# Designing a minibinder against an anaerobic ribonucleotide reductase activating protein

The target is the anaerobic ribonucleoside-triphosphate reductase-activating protein from a Bacillota bacterium: MQVRLAGVKQESVTDGAGLRSVVYFQGCPHHCPGCHNPESHDPQAGYLCETGELLELLCNNQLIDGITLSGGEPLAQPDAALYLARAAKARGKSVWIYTGFTLEQVLQDDIKKSVLAYTDVLVDGTFVLAERDLSLPYRGSRNQRLLTRADWQA

The starting design is a 94-residue helical minibinder: EKKKKKKKLKEKVKKKLKKIAKKYKNNKLIRELAEEFIDAIDKDGLTPAFFENFDKIYKKLKKYRKIAEKEGDEEEVEKLDDKLRALKLALSLQ

Backbone model:
Amino acid sequence: MQVRLAGVKQESVTDGAGLRSVVYFQGCPHHCPGCHNPESHDPQAGYLCETGELLELLCNNQLIDGITLSGGEPLAQPDAALYLARAAKARGKSVWIYTGFTLEQVLQDDIKKSVLAYTDVLVDGTFVLAERDLSLPYRGSRNQRLLTRADWQA
Amino acid sequence: EKKKKKKKLKEKVKKKLKKIAKKYKNNKLIRELAEEFIDAIDKDGLTPAFFENFDKIYKKLKKYRKIAEKEGDEEEVEKLDDKLRALKLALSLQ
Repeated sequence: MQVRLAGVKQESVTDGAGLRSVVYFQGCPHHCPGCHNPESHDPQAGYLCETGELLELLCNNQLIDGITLSGGEPLAQPDAALYLARAAKARGKSVWIYTGFTLEQVLQDDIKKSVLAYTDVLVDGTFVLAERDLSLPYRGSRNQRLLTRADWQA
Repeated sequence: EKKKKKKKLKEKVKKKLKKIAKKYKNNKLIRELAEEFIDAIDKDGLTPAFFENFDKIYKKLKKYRKIAEKEGDEEEVEKLDDKLRALKLALSLQ
């Protein structure tokens, strides 16, 4: 299938635990004031990539520990996020997802919820400038949460 | 005083990372790694969690460098050494 991207970073050291291949999704409905990547908001910008080819680019590297789905909003393209998360897990790679949705919002959408089955860490919540805190691990603002599978598996 | 000394060290490390990025402008992975560290320094965003992560990655890449050396893969050894140099610069700010 096709996925719209803002970019890819094949060996990132600041986008999750370990060395990660990062997908920056294009399109974001959240429109956070002070967003770090306002160019990623337009769902008609960026470029199209075939998900199978993208997966090979991300995972054909023994050095990486996993993938990170980030950028605009990965869960605005939930079928592509699901494909990548499931396929990465099948190859023994961990999956981190950064989303502006809350876990509670994700759990109320069947397709978005299905992605959590293949997610190891979910960083949820929009960036809120008034809550900015640079001391937080893997978060930009205090309202965001760093969640693990225990937080959504009941 | 400690703040001024730390700021000077950050600028020195950033300068060395910029030289790495410029020297290796045609090697996307090394250039992007150096730029990632520069961006983290500029945002005052080098947290204890990042230093812990950098140290784990550094140790992992040293293991792969040893394997590549045993296999005689000189190109891979050189690429890993360049990544290790960038990581060591970032770790010096801990």

The site centres on the target loop from Q10 to G18. Binder helices 2 and 3 surround target V13 with L33, F37, F54 and I57, while binder E36 and N53 hydrogen-bond to the loop. On one flank, binder K60, L61 and Y64 meet target L63; on the other, binder T47, A49 and F50 meet target S135, P137 and Y138.

Every structure and binding effect described here is a computational prediction rather than a measurement. All mutations are in the binder.

## Trial 1

Changing F to L at position 37, F to R at 50, N to L at 53 and I to L at 57 scores far below the start, with no reliable pose. Leucine cannot reproduce N53's side-chain hydrogen bonds to the target backbone, though any of the four mutations could contribute.

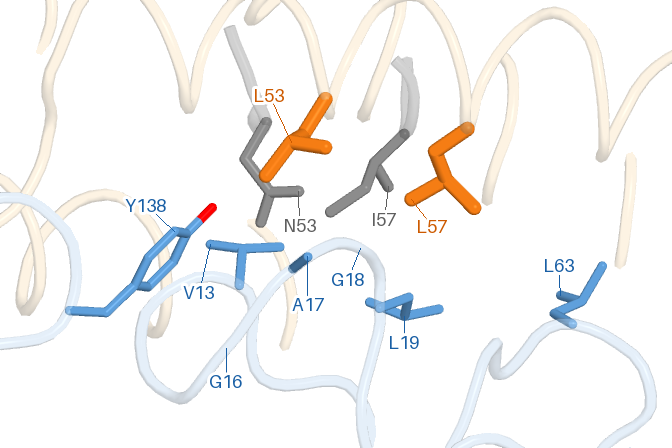
N to L at 53 and I to L at 57 near target V13, G16 and G18, with old side chains gray, new ones orange and target residues blue. Each close-up shows one of several predicted models, with close polar atoms joined by dashes; a bond that most other predictions lack is treated as absent in the text.

## Trial 2

Together, L to F at position 29, L to M at 33, I to F at 57 and L to D at 80 are predicted to weaken binding greatly. The binder's placement becomes uncertain. I57 sits against target V13, G18 and L19, where a ring may be too bulky.

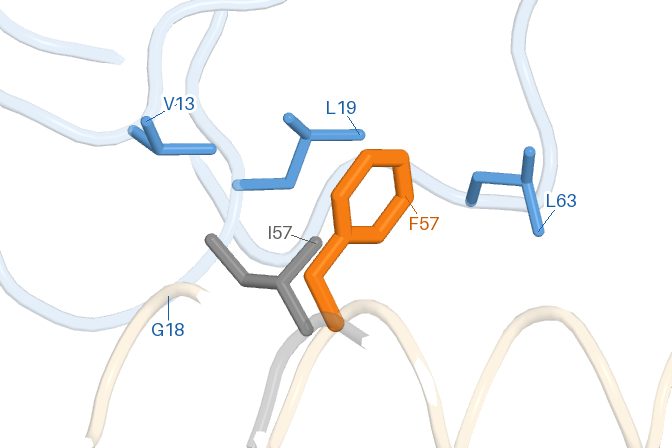
I to F at 57 beside target V13, G18 and L19.

## Trial 3

This variant has L to Y at position 29, T to N at 47, F to L at 54 and L to F at 80, and scores below the start. Position 29 loses its packing against target Q10 and E11, and 54 no longer reaches target T14. N47 only grazes the target, and F80's firmer contact with target L63 apparently cannot compensate.

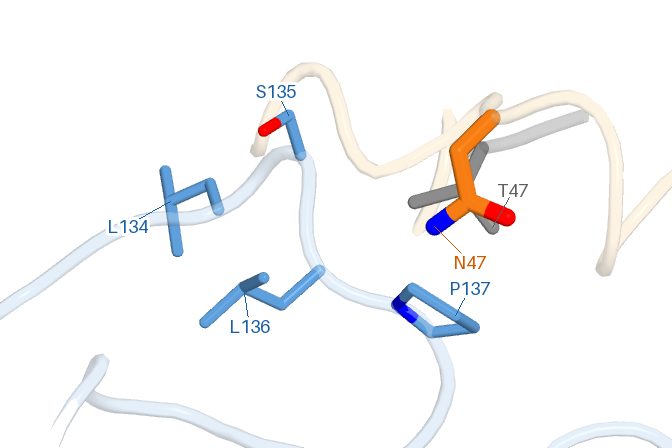
T to N at 47 beside target L134 through P137.

## Trial 4

Pairing N to S at position 53 with L to I at 61 scores far below the start and leaves no dependable pose. N53 bonds to the backbone of target V13, G16 and G18. Serine is polar too, but probably too short to span them; the mutation at 61, beside target L63, may also matter.

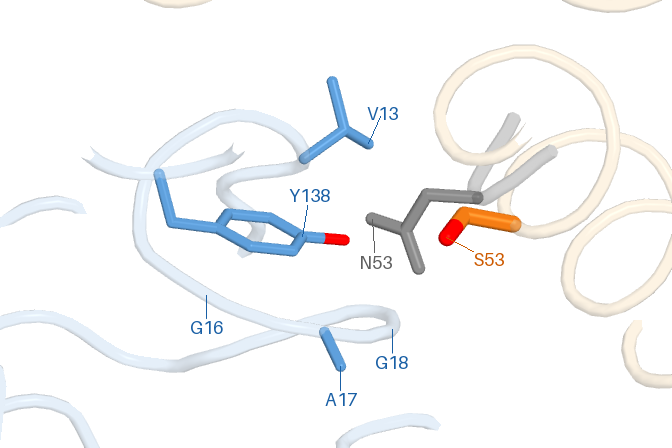
N to S at 53 near target V13, G16 and G18.

## Trial 5

With K to Y at position 28, D to R at 44, N to I at 53 and I to Y at 57, binding is predicted to weaken sharply. No clear pose emerges. K28 and D44 are peripheral, so the likelier causes are lost hydrogen bonding at 53 and crowding at 57.

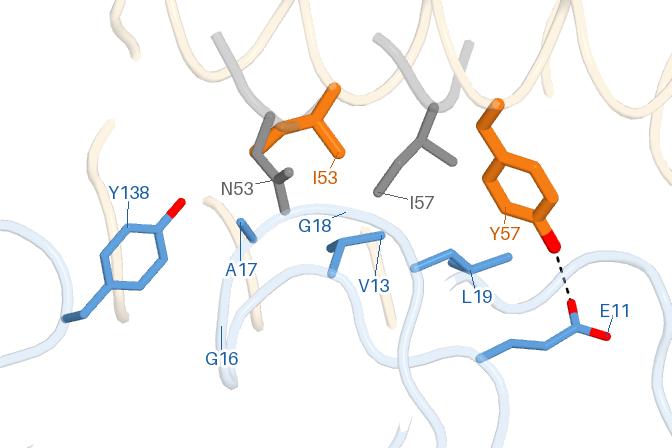
N to I at 53 and I to Y at 57 near target V13, G18 and L19.

## Trial 6

The combination of D to G at position 44, I to N at 57, L to S at 61 and L to I at 80 scores far below the start, without a settled pose. Polar side chains at 57 and 61 plausibly make poor partners for the target's hydrophobic V13, L19 and L63.

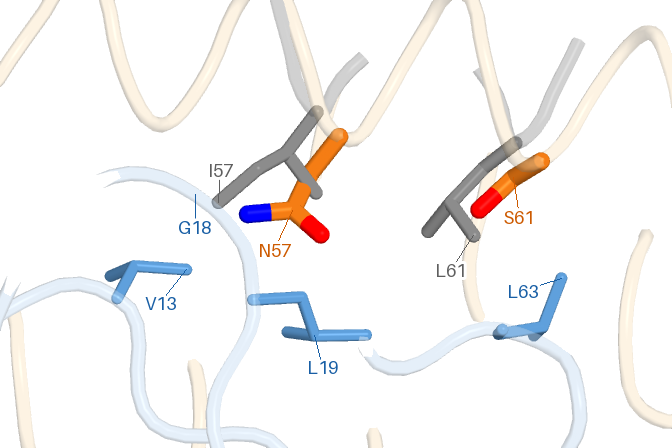
I to N at 57 and L to S at 61 near target V13, L19 and L63.

## Trial 7

Mutating E to T at position 36 and A to Y at 49 is predicted to weaken binding greatly. E36 hydrogen-bonds to target S12 and T14 and to the loop backbone, whereas the shorter threonine hardly reaches. Y49 gains a backbone bond to target L136 and broader packing, seemingly too little in exchange.

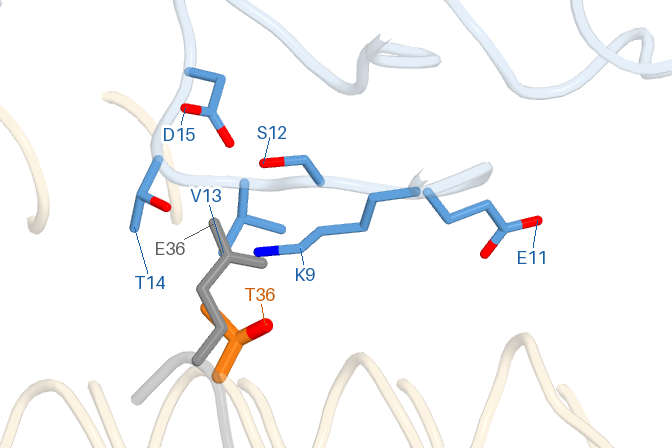
E to T at 36 near target S12, V13 and T14.

## Trial 8

Next come E to Y at position 36, K to R at 43, A to E at 49 and N to Y at 53, which score far below the start. The pose is unreliable, perhaps because both side chains that hydrogen-bond to the central loop become bulky rings.

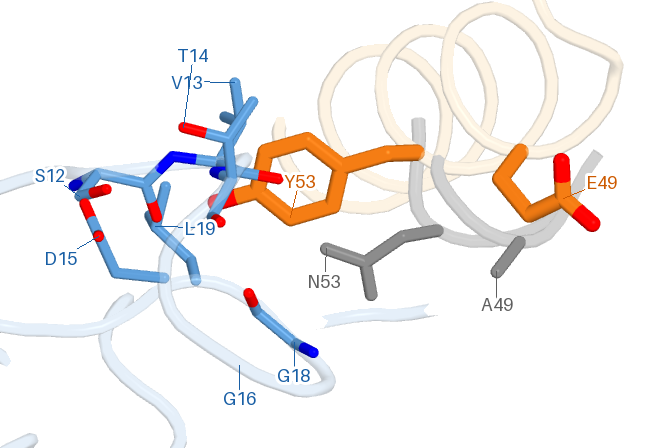
N to Y at 53 and A to E at 49, overlaid on the earlier pose, with target V13, G16 and G18.

## Trial 9

Swapping E to L at position 36 and Y to H at 64 scores far below the start. L36 touches target T14 but offers no side-chain hydrogen bonds, and H64 lacks tyrosine's bond to the target Q62 backbone. Binder L29 also moves from target Q10 and E11 to V13, suggesting that helix 2 slips.

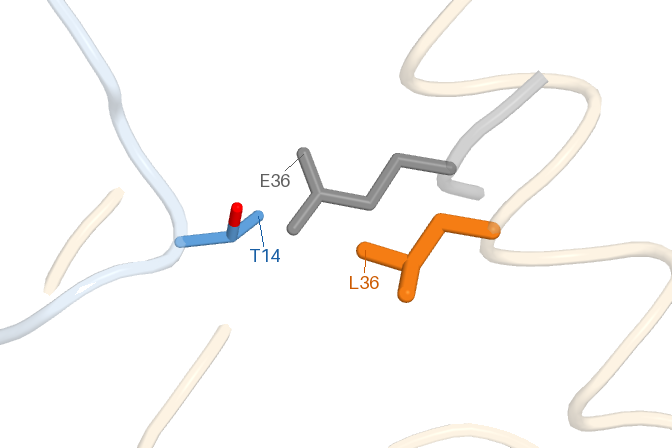
E to L at 36 beside target T14, with the old binder overlaid on the new pose.

## Trial 10

Making K to A at position 43 and I to V at 57 scores about level with the start, which remains the running best. Valine keeps isoleucine's branching and its contacts with target V13, G18 and L19. Position 43 only brushes the target either way.

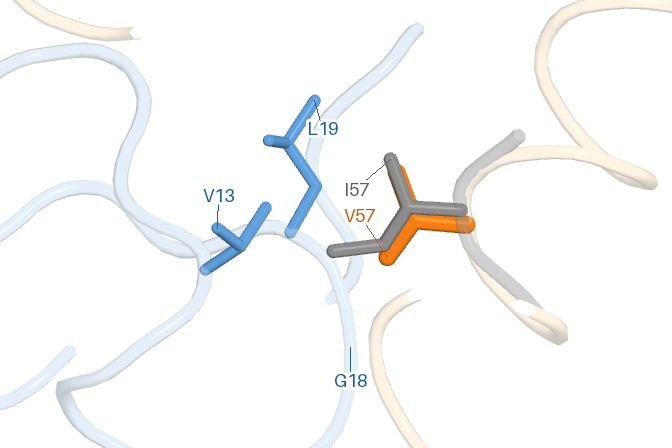
I to V at 57 against target V13, G18 and L19.

## Trial 11

The mutations L to F at position 29, E to M at 32, E to D at 36 and T to V at 47 are predicted to weaken binding severely. Packing holds or grows at 29, 32 and 47. D36 forms a salt bridge with target K9 but loses the loop hydrogen bonds, suggesting that charge is insufficient without glutamate's reach.

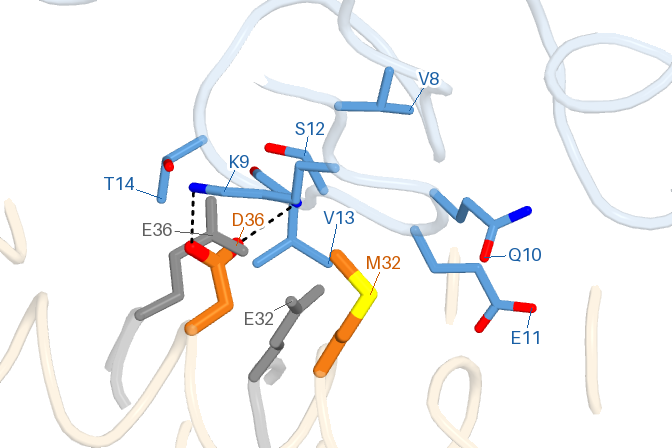
E to D at 36 and E to M at 32 near target K9, S12 and T14.

## Trial 12

A design with L to S at position 29 and I to T at 57 scores far below the start and cannot be placed reliably. Threonine resembles the tolerated valine but brings a hydroxyl to a hydrophobic contact. Serine may also give up leucine's packing against target Q10 and E11.

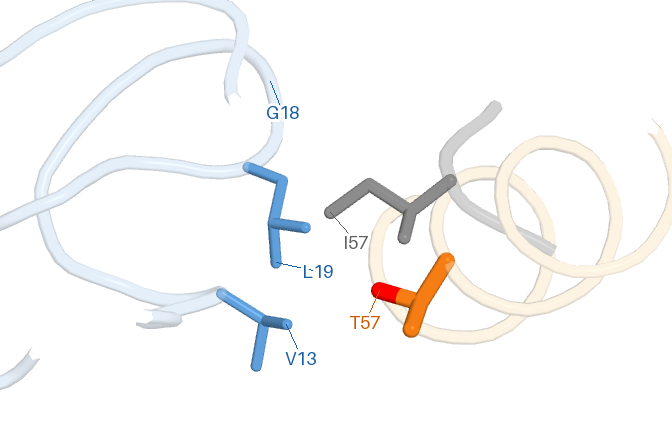
I to T at 57, overlaid on the earlier pose, near target V13, G18 and L19.

## Trial 13

Changing E to M at position 36 and F to Y at 54 is predicted to weaken binding greatly, leaving the pose unresolved. Methionine has length but no carboxylate to accept the loop's hydrogen bonds. Tyrosine's hydroxyl may also sit poorly beside target V13.

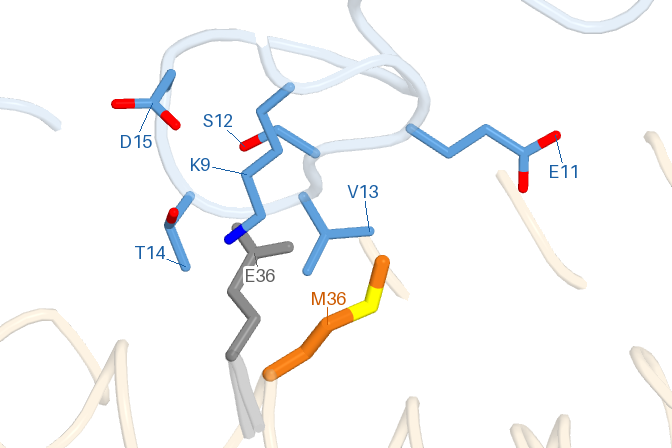
E to M at 36 near target S12, V13 and T14.

## Trial 14

Together, Y to N at position 24, A to T at 40, T to N at 47 and I to V at 57 score above the start, and all four carry forward as the running best. In a binder loop, N47 keeps the contact with target S135 and adds a backbone hydrogen bond to target L134. V57 preserves its packing, T40 grazes target T14, and N24 makes no lasting contact. The new bond is a plausible contributor, but it is not isolated here, and N47 does not form it in trial 3.

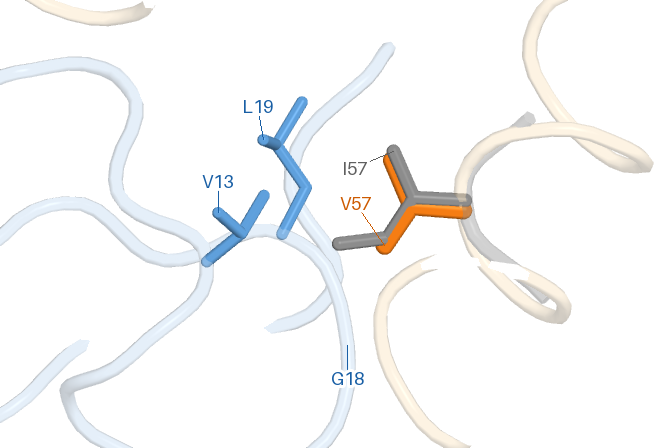
I to V at 57 beside target V13, G18 and L19.

## Trial 15

Adding E to T at position 36, T to Q at 40, F to W at 50 and L to M at 61 scores below the running best. W50 keeps the same partners, M61 trades target L63 for L19, and Q40 has no stable contact. The loss of E36's hydrogen bonds is again the likeliest cause.

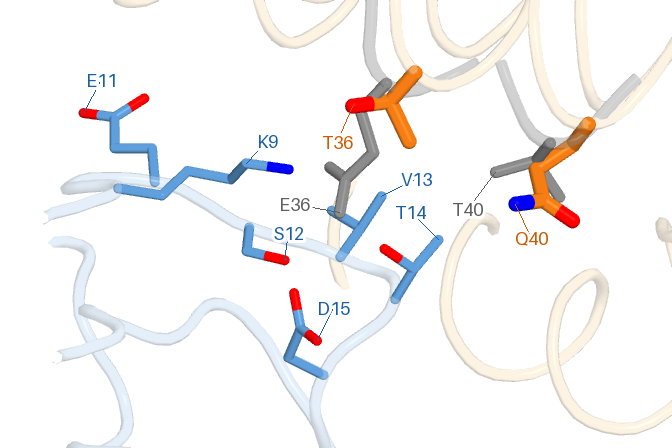
E to T at 36 and T to Q at 40 near target K9, S12 and T14.

## Trial 16

With L to M at position 33 and N to L at 53, the design scores far below the running best and has no trustworthy pose. Leucine is about asparagine's size, which points to the missing amide, although methionine could also disturb packing against target V13.

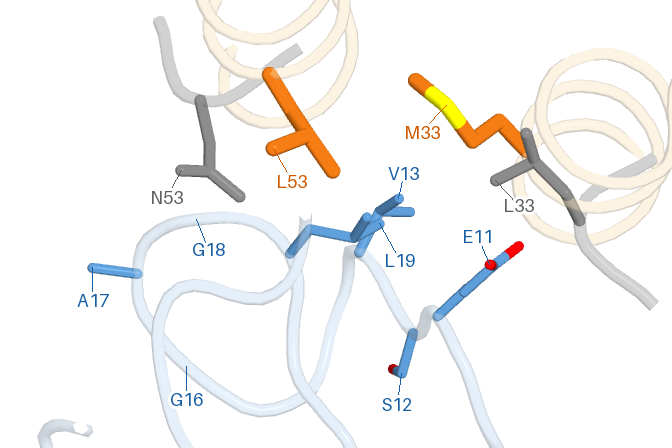
N to L at 53 and L to M at 33 near target V13, G16 and G18.

## Trial 17

Mutating F to L at position 37 and F to Q at 54 leaves predicted binding about unchanged, so the running best stays. L37 largely withdraws from target V13, while Q54 still packs there and adds a backbone hydrogen bond. That gain may offset losses elsewhere, including binder N47's bond to target L134.

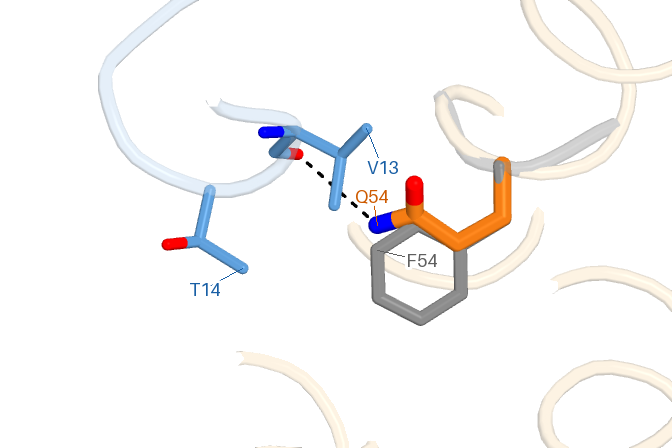
F to Q at 54 beside target V13 and T14.

## Trial 18

Combining F to L at position 37 with F to L at 50 is predicted to strengthen binding, and both mutations are kept. L50 meets target T14 and Y138 as phenylalanine does, L37 only skims target V13, and binder E36 loses a backbone bond to target T14. These contacts do not explain the gain.

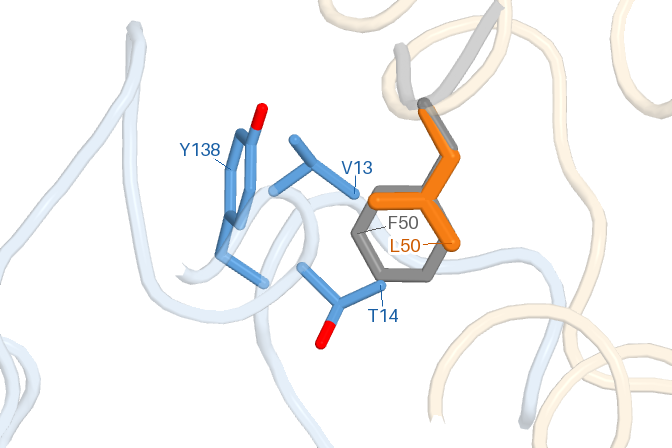
F to L at 50 near target V13, T14 and Y138.

## What this target wants

The overall best comes from trial 18 and scores far above the start, with a confidently predicted interface. It carries N24, L37, T40, N47, L50 and V57.

Final sequence: EKKKKKKKLKEKVKKKLKKIAKKNKNNKLIRELAEELIDTIDKDGLNPALFENFDKVYKKLKKYRKIAEKEGDEEEVEKLDDKLRALKLALSLQ

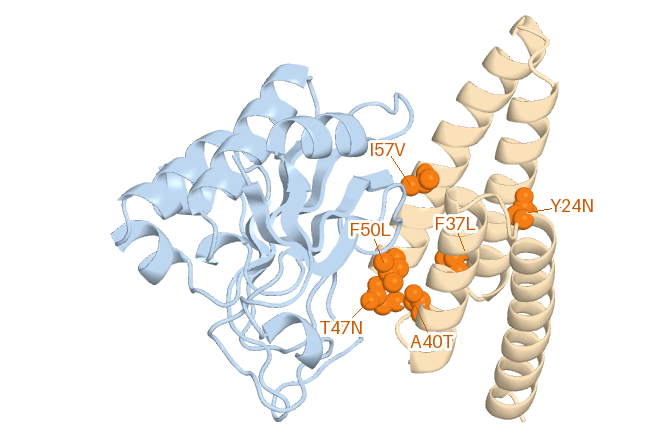
The final complex, with the target pale blue, the binder pale orange and side chains that differ from the start as orange spheres.

The predictions favor a polar grip on the target's central loop: glutamate at binder position 36 for target S12 through T14, and asparagine at 53 for the backbone of target V13, G16 and G18. Every variant replacing either scores lower, though always alongside other mutations.

Around that grip, they favor hydrophobic cover for target V13 from binder L33, F54 and a compact valine or isoleucine at 57. Glutamine at 54 appears tolerable alongside L37, and leucines at 37 and 50 are favored as a pair.

On the flanks, the best model uses binder N47 to bond to the backbone of target L134 and L136. It keeps binder L29 against target Q10 and E11, and binder K60, L61 and Y64 around target L63. Salt bridges join binder K60 to target D65 and binder K83 to target E11.

The predictions argue against shortening 36 or 53, making either hydrophobic or aromatic, and placing a ring or a polar group at 57.